The target was PqqA binding protein from Pseudomonadota.

Target sequence: MGEPRRVAFDHSVPLSIAKYFRFQWEPAQNCHVLLYPEGMVKLPGSAGEIMKRVDGTKSLDSIVEALQSAFPEAPDLRADVVDFLEVAHGNGWIRPANAQ

Starting nanobody binder, numbered sequentially along the chain: EVQLVESGGGVVQPGGSLRLSCAASGFTFSDYGMSWVRQAPGKGPEWVSSIMPKRGFKYYADSVKGRFTISRDNSKNTLYLQMNSLRPEDTALYYCAREVFEDESDFDKSSQGTLVTVSS

Modelled complex:
């Protein structure tokens, strides 16, 4: 079992879910998932809430702002959002809009 | 050798409180999100709450929001669930789970959970 791999990216550019994956709610798993031809990635709890906002229009910075509005009891959630999205980038689940 | 050991369950009256603990070993605890899941008698597993690895971004099922508080101490490799205003429908076996993004058909932990019984 390997440790999660985190790959940094520019926090100010819009993020989208990579076209290889289909993001949806999965009732049988009671969580959001990323579907791909060989299987699925489970996005439980806060991971699903972060990915709901990865829509091609929001940067990491904008996603943090949206989440802070939705979860005012968690005023310092940026570190967790950065951590998760860098894991997502390292796994190829998301793509920064101007990665070149 | 991922190991998760729950404790702190017991019998309480409605309106009471309990604090559950989950001692983790065999992995880098601070790199993983963690969840509490419960299973009431005769029912399937029900997700209760999750907490992210670093600053503790927390998320709750609607049924427990405002009553339960998840927390973690990364220096002690321990996950907690503070349960307040307990109701009979909170009666269940509670266990912790490491959040992995892969299919759970490959169960990679062994735990008994801790039983919470809420009755008058």

All structures and binding outcomes here were computed, and none was measured.

## Step 1: position 100

The first edit put glutamate in place of binder Val100, which only grazed target Lys42. With it, the binder was predicted to hold the target far less firmly than the reference, meaning the best design so far, here the starting one. No reliable bound structure emerged, and the edit was dropped. The faint original contact did not explain a loss this large.

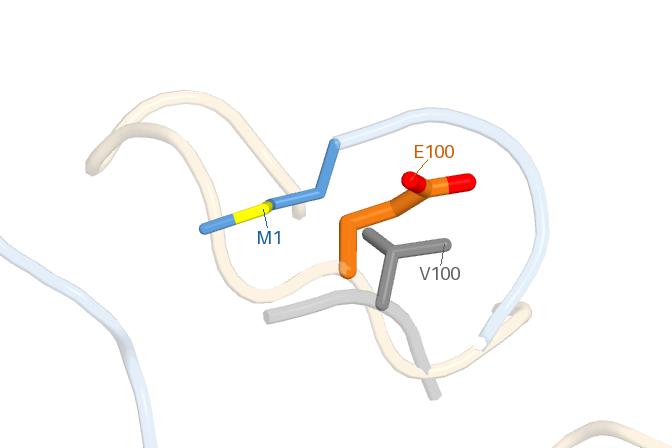
Glutamate in place of binder Val100, with target Met1; close-ups show the old side chain gray, the new one orange and target residues blue. Throughout, dashed lines are the polar contacts of just the one model drawn; the description keeps to bonds found in a majority of the models.

## Step 2: positions 58 and 59

Glutamine went in place of both Lys58 and Tyr59 of the binder. Lys58 had brushed target Ser46, while Tyr59 had rested against target Gly45, Glu49 and Phe71 and hydrogen-bonded to Glu49. Predicted affinity improved over the reference, and both edits were kept.

Gln59 retained those neighbours and traded the Glu49 bond for hydrogen bonds to the backbone and side chain of target Ser46. Gln58 made only glancing contacts, and binder Arg55 lost its salt bridge to target Asp76. The Gln59 amide, able to donate and accept hydrogen bonds, plausibly suited Ser46, though this step did not separate the edits.

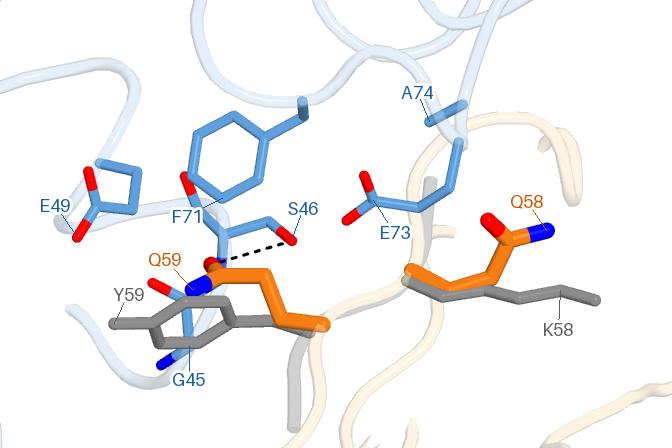
Glutamine in place of binder Lys58 and Tyr59, with target Gly45, Ser46, Glu49 and Phe71.

## Step 3: positions 57 and 99

Methionine went in place of binder Phe57 and Glu99. Phe57 had nestled among target Ser46, Ile50, Leu67, Phe71, Leu77 and Asp80, and Glu99 had leaned on target Pro44. This binder was expected to bind far less avidly than the reference and was discarded. It could not be placed on the target with confidence. A flexible methionine may have filled the largely hydrophobic pocket less well than a ring, but either edit could have been responsible.

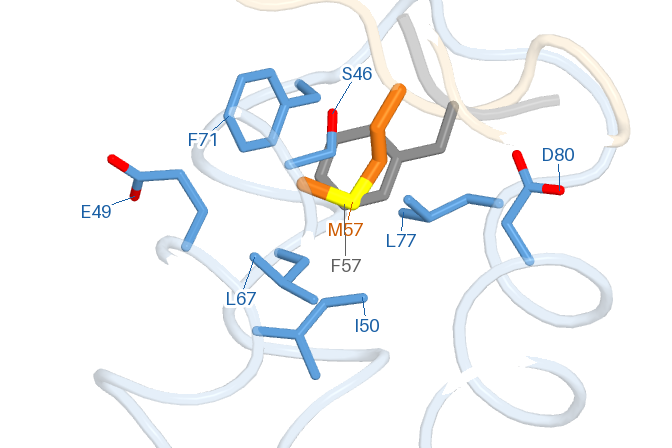
Methionine in place of binder Phe57, with target Ile50, Leu67, Phe71 and Leu77.

## Step 4: position 59

Tyrosine returned in place of binder Gln59, the hydrogen-bond partner of target Ser46. The edit was predicted to disfavor binding, so glutamine stayed. Tyrosine lay against the same four target residues but formed neither bond to Ser46. Since binder Gln58 was unchanged, this isolated an advantage for Gln59, probably from its polar contacts.

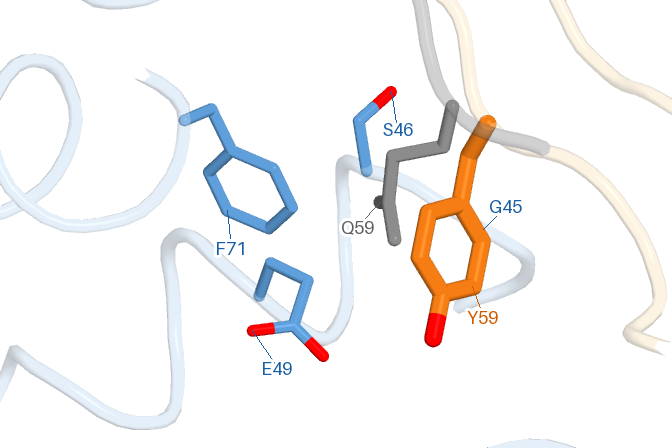
Tyrosine in place of binder Gln59, with target Gly45, Ser46, Glu49 and Phe71.

## Step 5: position 50

Tryptophan was tried in place of binder Ser50, which lay just within reach of target Gly45. The variant's affinity was estimated to be far lower than that of the reference, and it was set aside. Its binding arrangement was uncertain. The space beside the target's loop may have been too tight for an indole ring.

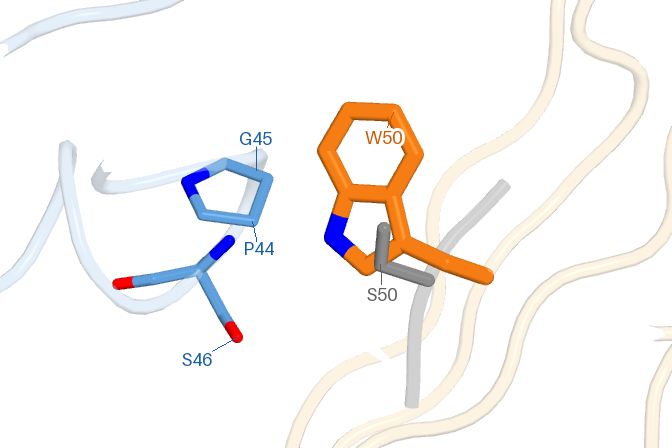
Tryptophan in place of binder Ser50, with target Pro44, Gly45 and Ser46.

## Step 6: positions 56 and 57

The binder received glutamate in place of Gly56 and glutamine in place of the pocket-filling Phe57. Both old residues had made backbone hydrogen bonds to target Asp80. With these edits, the modelled binder held the target far less firmly, and neither was kept. No trustworthy complex resulted. An acid near Asp80, the loss of glycine's backbone freedom and a polar amide in a greasy pocket were all possible causes.

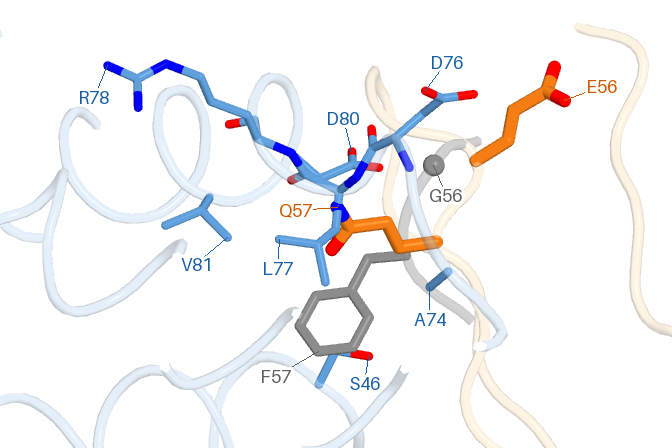
Glutamate in place of binder Gly56 and glutamine in place of Phe57, overlaid on the reference pose, with target Asp76, Leu77, Asp80 and Val81.

## Step 7: positions 54 and 59

Arginine went in place of binder Lys54, and tyrosine in place of Gln59. Lys54 had lain along target Ala79, Asp80 and Asp83, with a backbone hydrogen bond to Asp80, while Gln59 had bonded to target Ser46. Computed affinity diminished sharply versus the reference, which stood. The variant had no dependable docked position. Tyrosine alone had cost less, suggesting that the bulkier arginine added harm despite preserving the charge.

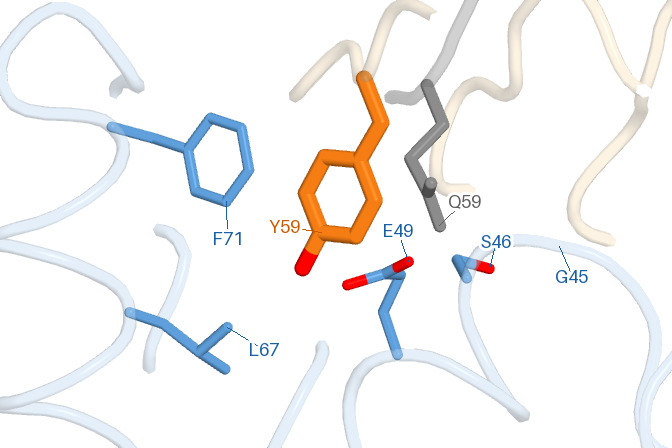
Tyrosine in place of binder Gln59, with target Gly45, Ser46, Glu49, Leu67 and Phe71.

## Step 8: positions 57 and 59

Tyrosine went in place of both binder Phe57, seated by target Leu67 and Leu77, and binder Gln59, bonded to target Ser46. This binder was expected to bind much less avidly than the reference and was not pursued. Its contacts could not be assigned reliably. The loss exceeded that from Tyr59 alone, perhaps because the hydrophobic pocket offered no partner for a buried hydroxyl at position 57.

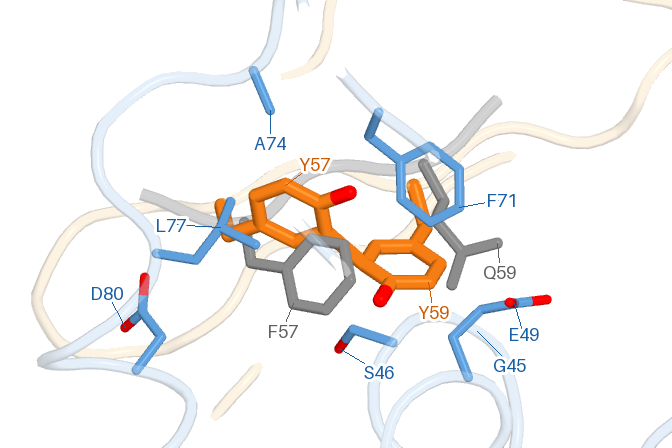
Tyrosine in place of binder Phe57 and Gln59, with target Ser46, Glu49, Phe71, Leu77 and Asp80.

## Step 9: positions 31 and 52

The binder took serine in place of Asp31 and phenylalanine in place of Met52. In the reference, Asp31 touched target Pro4 and held target Arg6 through a salt bridge and a backbone hydrogen bond. Met52 sat among target Ser46, Ile50, Asp80 and Phe84. The pair was predicted to strongly disfavor binding and was dropped. No convincing complex formed. The missing charge, a rigid ring where methionine could bend, or both might have been the cause.

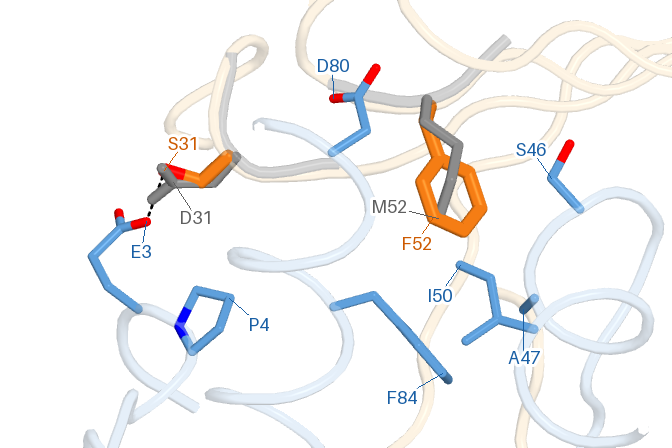
Serine in place of binder Asp31 and phenylalanine in place of Met52, with target Pro4, Ser46, Ile50, Asp80 and Phe84.

## Step 10: positions 59 and 104

Tyrosine in place of binder Gln59, the partner of target Ser46, was combined with leucine in place of binder Glu104, which had formed a salt bridge with target Lys42. Affinity was estimated to be far below that of the reference, so neither edit stayed. The binding mode was unresolved. Removing the charge pair probably compounded the cost of Tyr59.

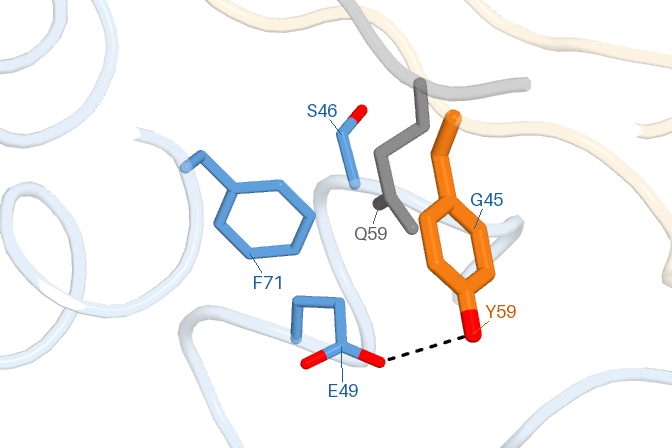
Tyrosine in place of binder Gln59, with target Gly45, Ser46, Glu49 and Phe71.

## Step 11: positions 31 and 32

Phenylalanine went in place of binder Asp31, the partner of target Arg6. Arginine went in place of binder Tyr32, which had touched target Pro4 and hydrogen-bonded to the backbone of target Gly2. With both, the binder was predicted to hold the target less firmly, and the reference stood.

Phe31 lay against target Glu3 and Pro4 without bonding to Arg6, and Arg32 only skimmed the target's N-terminus. Binder Phe101 also lost its backbone hydrogen bond with target Lys42. The new ring's packing apparently did not repay the lost polar contacts.

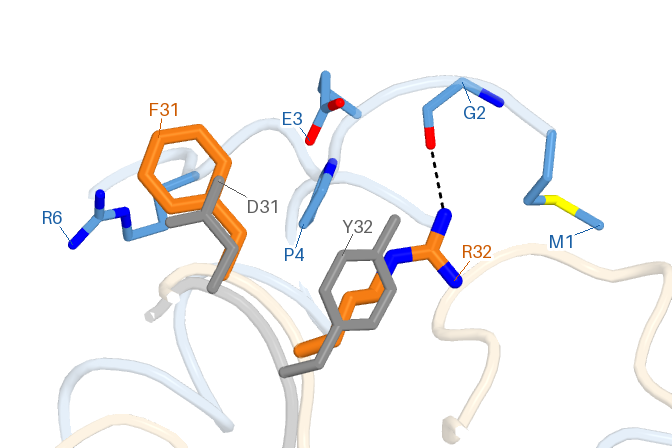
Phenylalanine in place of binder Asp31 and arginine in place of Tyr32, with target Gly2, Glu3, Pro4 and Arg6.

## Step 12: positions 52 and 59

Tyrosine went in place of binder Met52, a neighbour of target Ile50 and Phe84, and arginine in place of binder Gln59, bonded to target Ser46. Predicted affinity fell steeply versus the reference, and both edits were discarded. No credible bound arrangement was found. As in step 9, an aromatic ring at position 52 may have fitted poorly, although it was never tested alone.

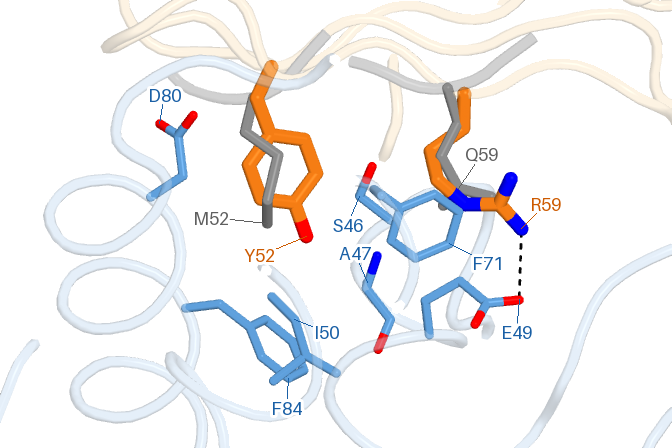
Tyrosine in place of binder Met52 and arginine in place of Gln59, with target Ser46, Glu49, Ile50, Phe71 and Phe84.

## Step 13: positions 101 and 103

The binder received leucine in place of Phe101 and tyrosine in place of Asp103. Phe101 had contacted target Val41, Leu43, Pro44, Phe84 and Trp93 and paired backbone to backbone with target Lys42. Asp103 had scarcely reached target Met40. This binder was expected to bind less avidly than the reference and was not kept.

Leu101 retained only Phe84 and Trp93, and its backbone bonded to target Asn91 instead. Tyr103 met target Tyr36, while binder Tyr32 lost its bond to target Gly2. The smaller leucine seemed to cover less of the hydrophobic patch, though Tyr103 could also have shifted the loop.

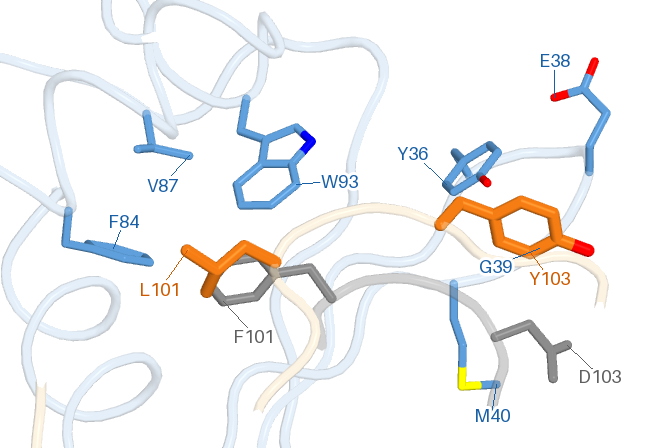
Leucine in place of binder Phe101 and tyrosine in place of Asp103, with target Tyr36, Met40, Phe84 and Trp93.

## Step 14: positions 101 and 103

Tyrosine went in place of binder Phe101, on the patch around target Phe84 and Trp93, and proline in place of binder Asp103, at the edge of target Met40. Together they were predicted to favor binding, and the variant became the reference.

Tyr101 preserved the backbone bond with target Lys42 and lay against target Leu43, Pro44, Phe84 and Trp93. Pro103 only brushed target Met40 and Lys42. These contacts did not explain the gain. Proline may have stiffened the loop while the ring stayed seated, but neither edit was isolated.

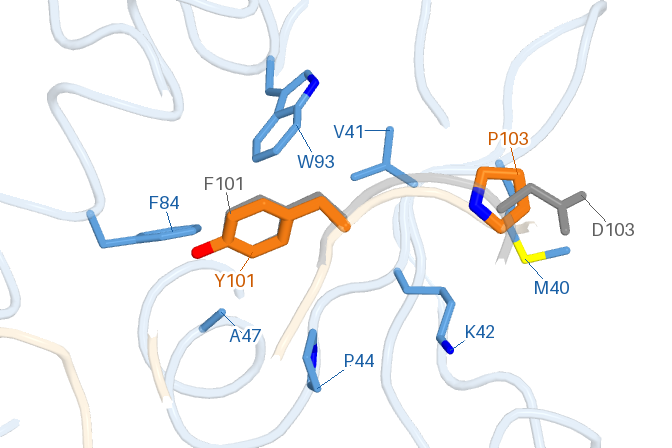
Tyrosine in place of binder Phe101 and proline in place of Asp103, with target Met40, Lys42, Pro44, Phe84 and Trp93.

## Step 15: position 55

Glycine went in place of binder Arg55, which made a backbone hydrogen bond to target Asp80. The variant's affinity was estimated to be higher than that of the reference, and the edit was carried forward.

Gly55 kept that bond. Elsewhere, binder Asp31 lost its backbone bond to target Arg6, and binder Tyr32 and Phe57 eased off target Pro4 and Asp80, respectively, so the contacts offered no clear reason. Glycine may have relaxed the turn around Asp80 while shedding a side chain that no longer formed a salt bridge.

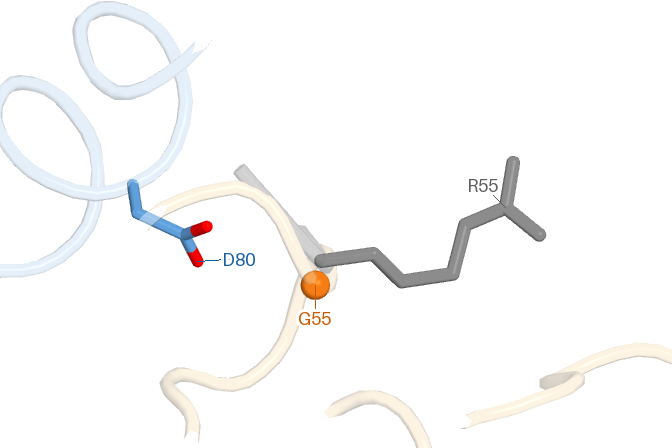
Glycine in place of binder Arg55, with target Asp80.

## Step 16: positions 57 and 101

Tyrosine went in place of binder Phe57, whose pocket now included target Val81. Phenylalanine went in place of binder Tyr101, which had bonded to target Lys42 and touched target Pro44, Phe84 and Trp93. With these edits, the binder was predicted to hold the target far less firmly, and both were rejected. Its placement was unreliable. Because Phe101 had been tolerated earlier, the hydroxyl at position 57 was the likelier cause, echoing step 8.

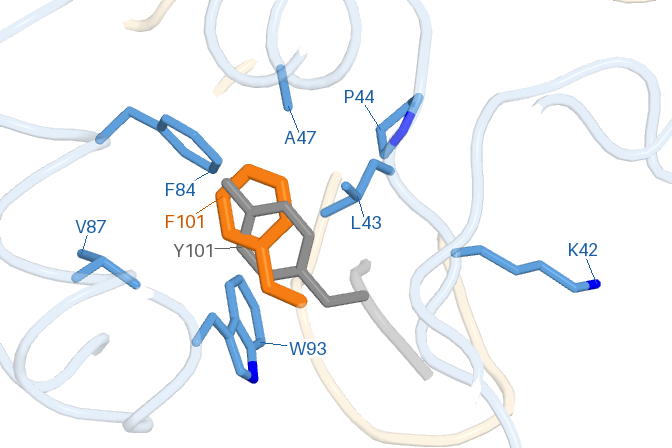
Phenylalanine in place of binder Tyr101, with target Lys42, Pro44, Phe84 and Trp93.

## Final design

The best design came from step 15. It carried Gly55, Gln58, Gln59, Tyr101 and Pro103, and was predicted to bind far better than the start, with a confidently modelled interface.

Final sequence: EVQLVESGGGVVQPGGSLRLSCAASGFTFSDYGMSWVRQAPGKGPEWVSSIMPKGGFQQYADSVKGRFTISRDNSKNTLYLQMNSLRPEDTALYYCAREVYEPESDFDKSSQGTLVTVSS

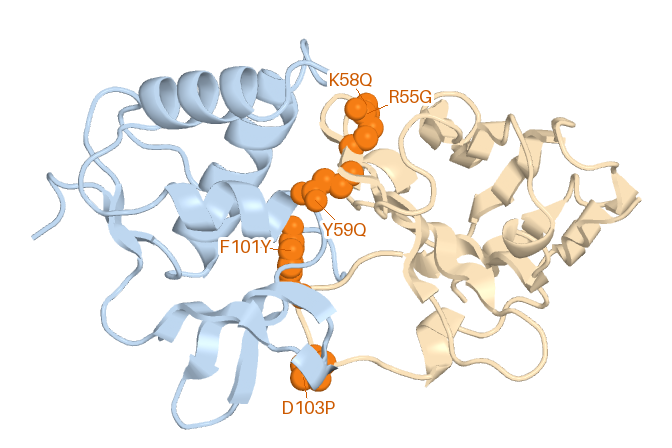
The final complex, with the target pale blue, the binder pale orange and side chains that differ from the start as orange spheres.

## What the predictions favored

Three hydrophobic anchors on the binder carried the modelled interface. Phe57 filled the pocket lined by target Ile50, Leu67, Phe71, Leu77 and Val81, flexible Met52 lay beside target Ile50 and Phe84, and an aromatic ring at 101 covered target Pro44, Phe84 and Trp93.

Around them, the predictions favored a binder turn at 54 to 56 that offered its backbone to target Asp80, with glycine at 55. They preferred glutamine to tyrosine at binder position 59, where it bonded to target Ser46 or, in the final model, the Gly45 backbone. The better designs also kept binder Asp31, Lys54 and Glu104, seen pairing with target Arg6, Asp83 and Lys42, respectively.

The predictions argued against tryptophan at binder position 50, tyrosine at 59 and glutamate at 100, each tested alone. On the weaker evidence of paired edits, they also argued against replacing Phe57, even with tyrosine, placing a ring at 52, or shrinking 101 to leucine.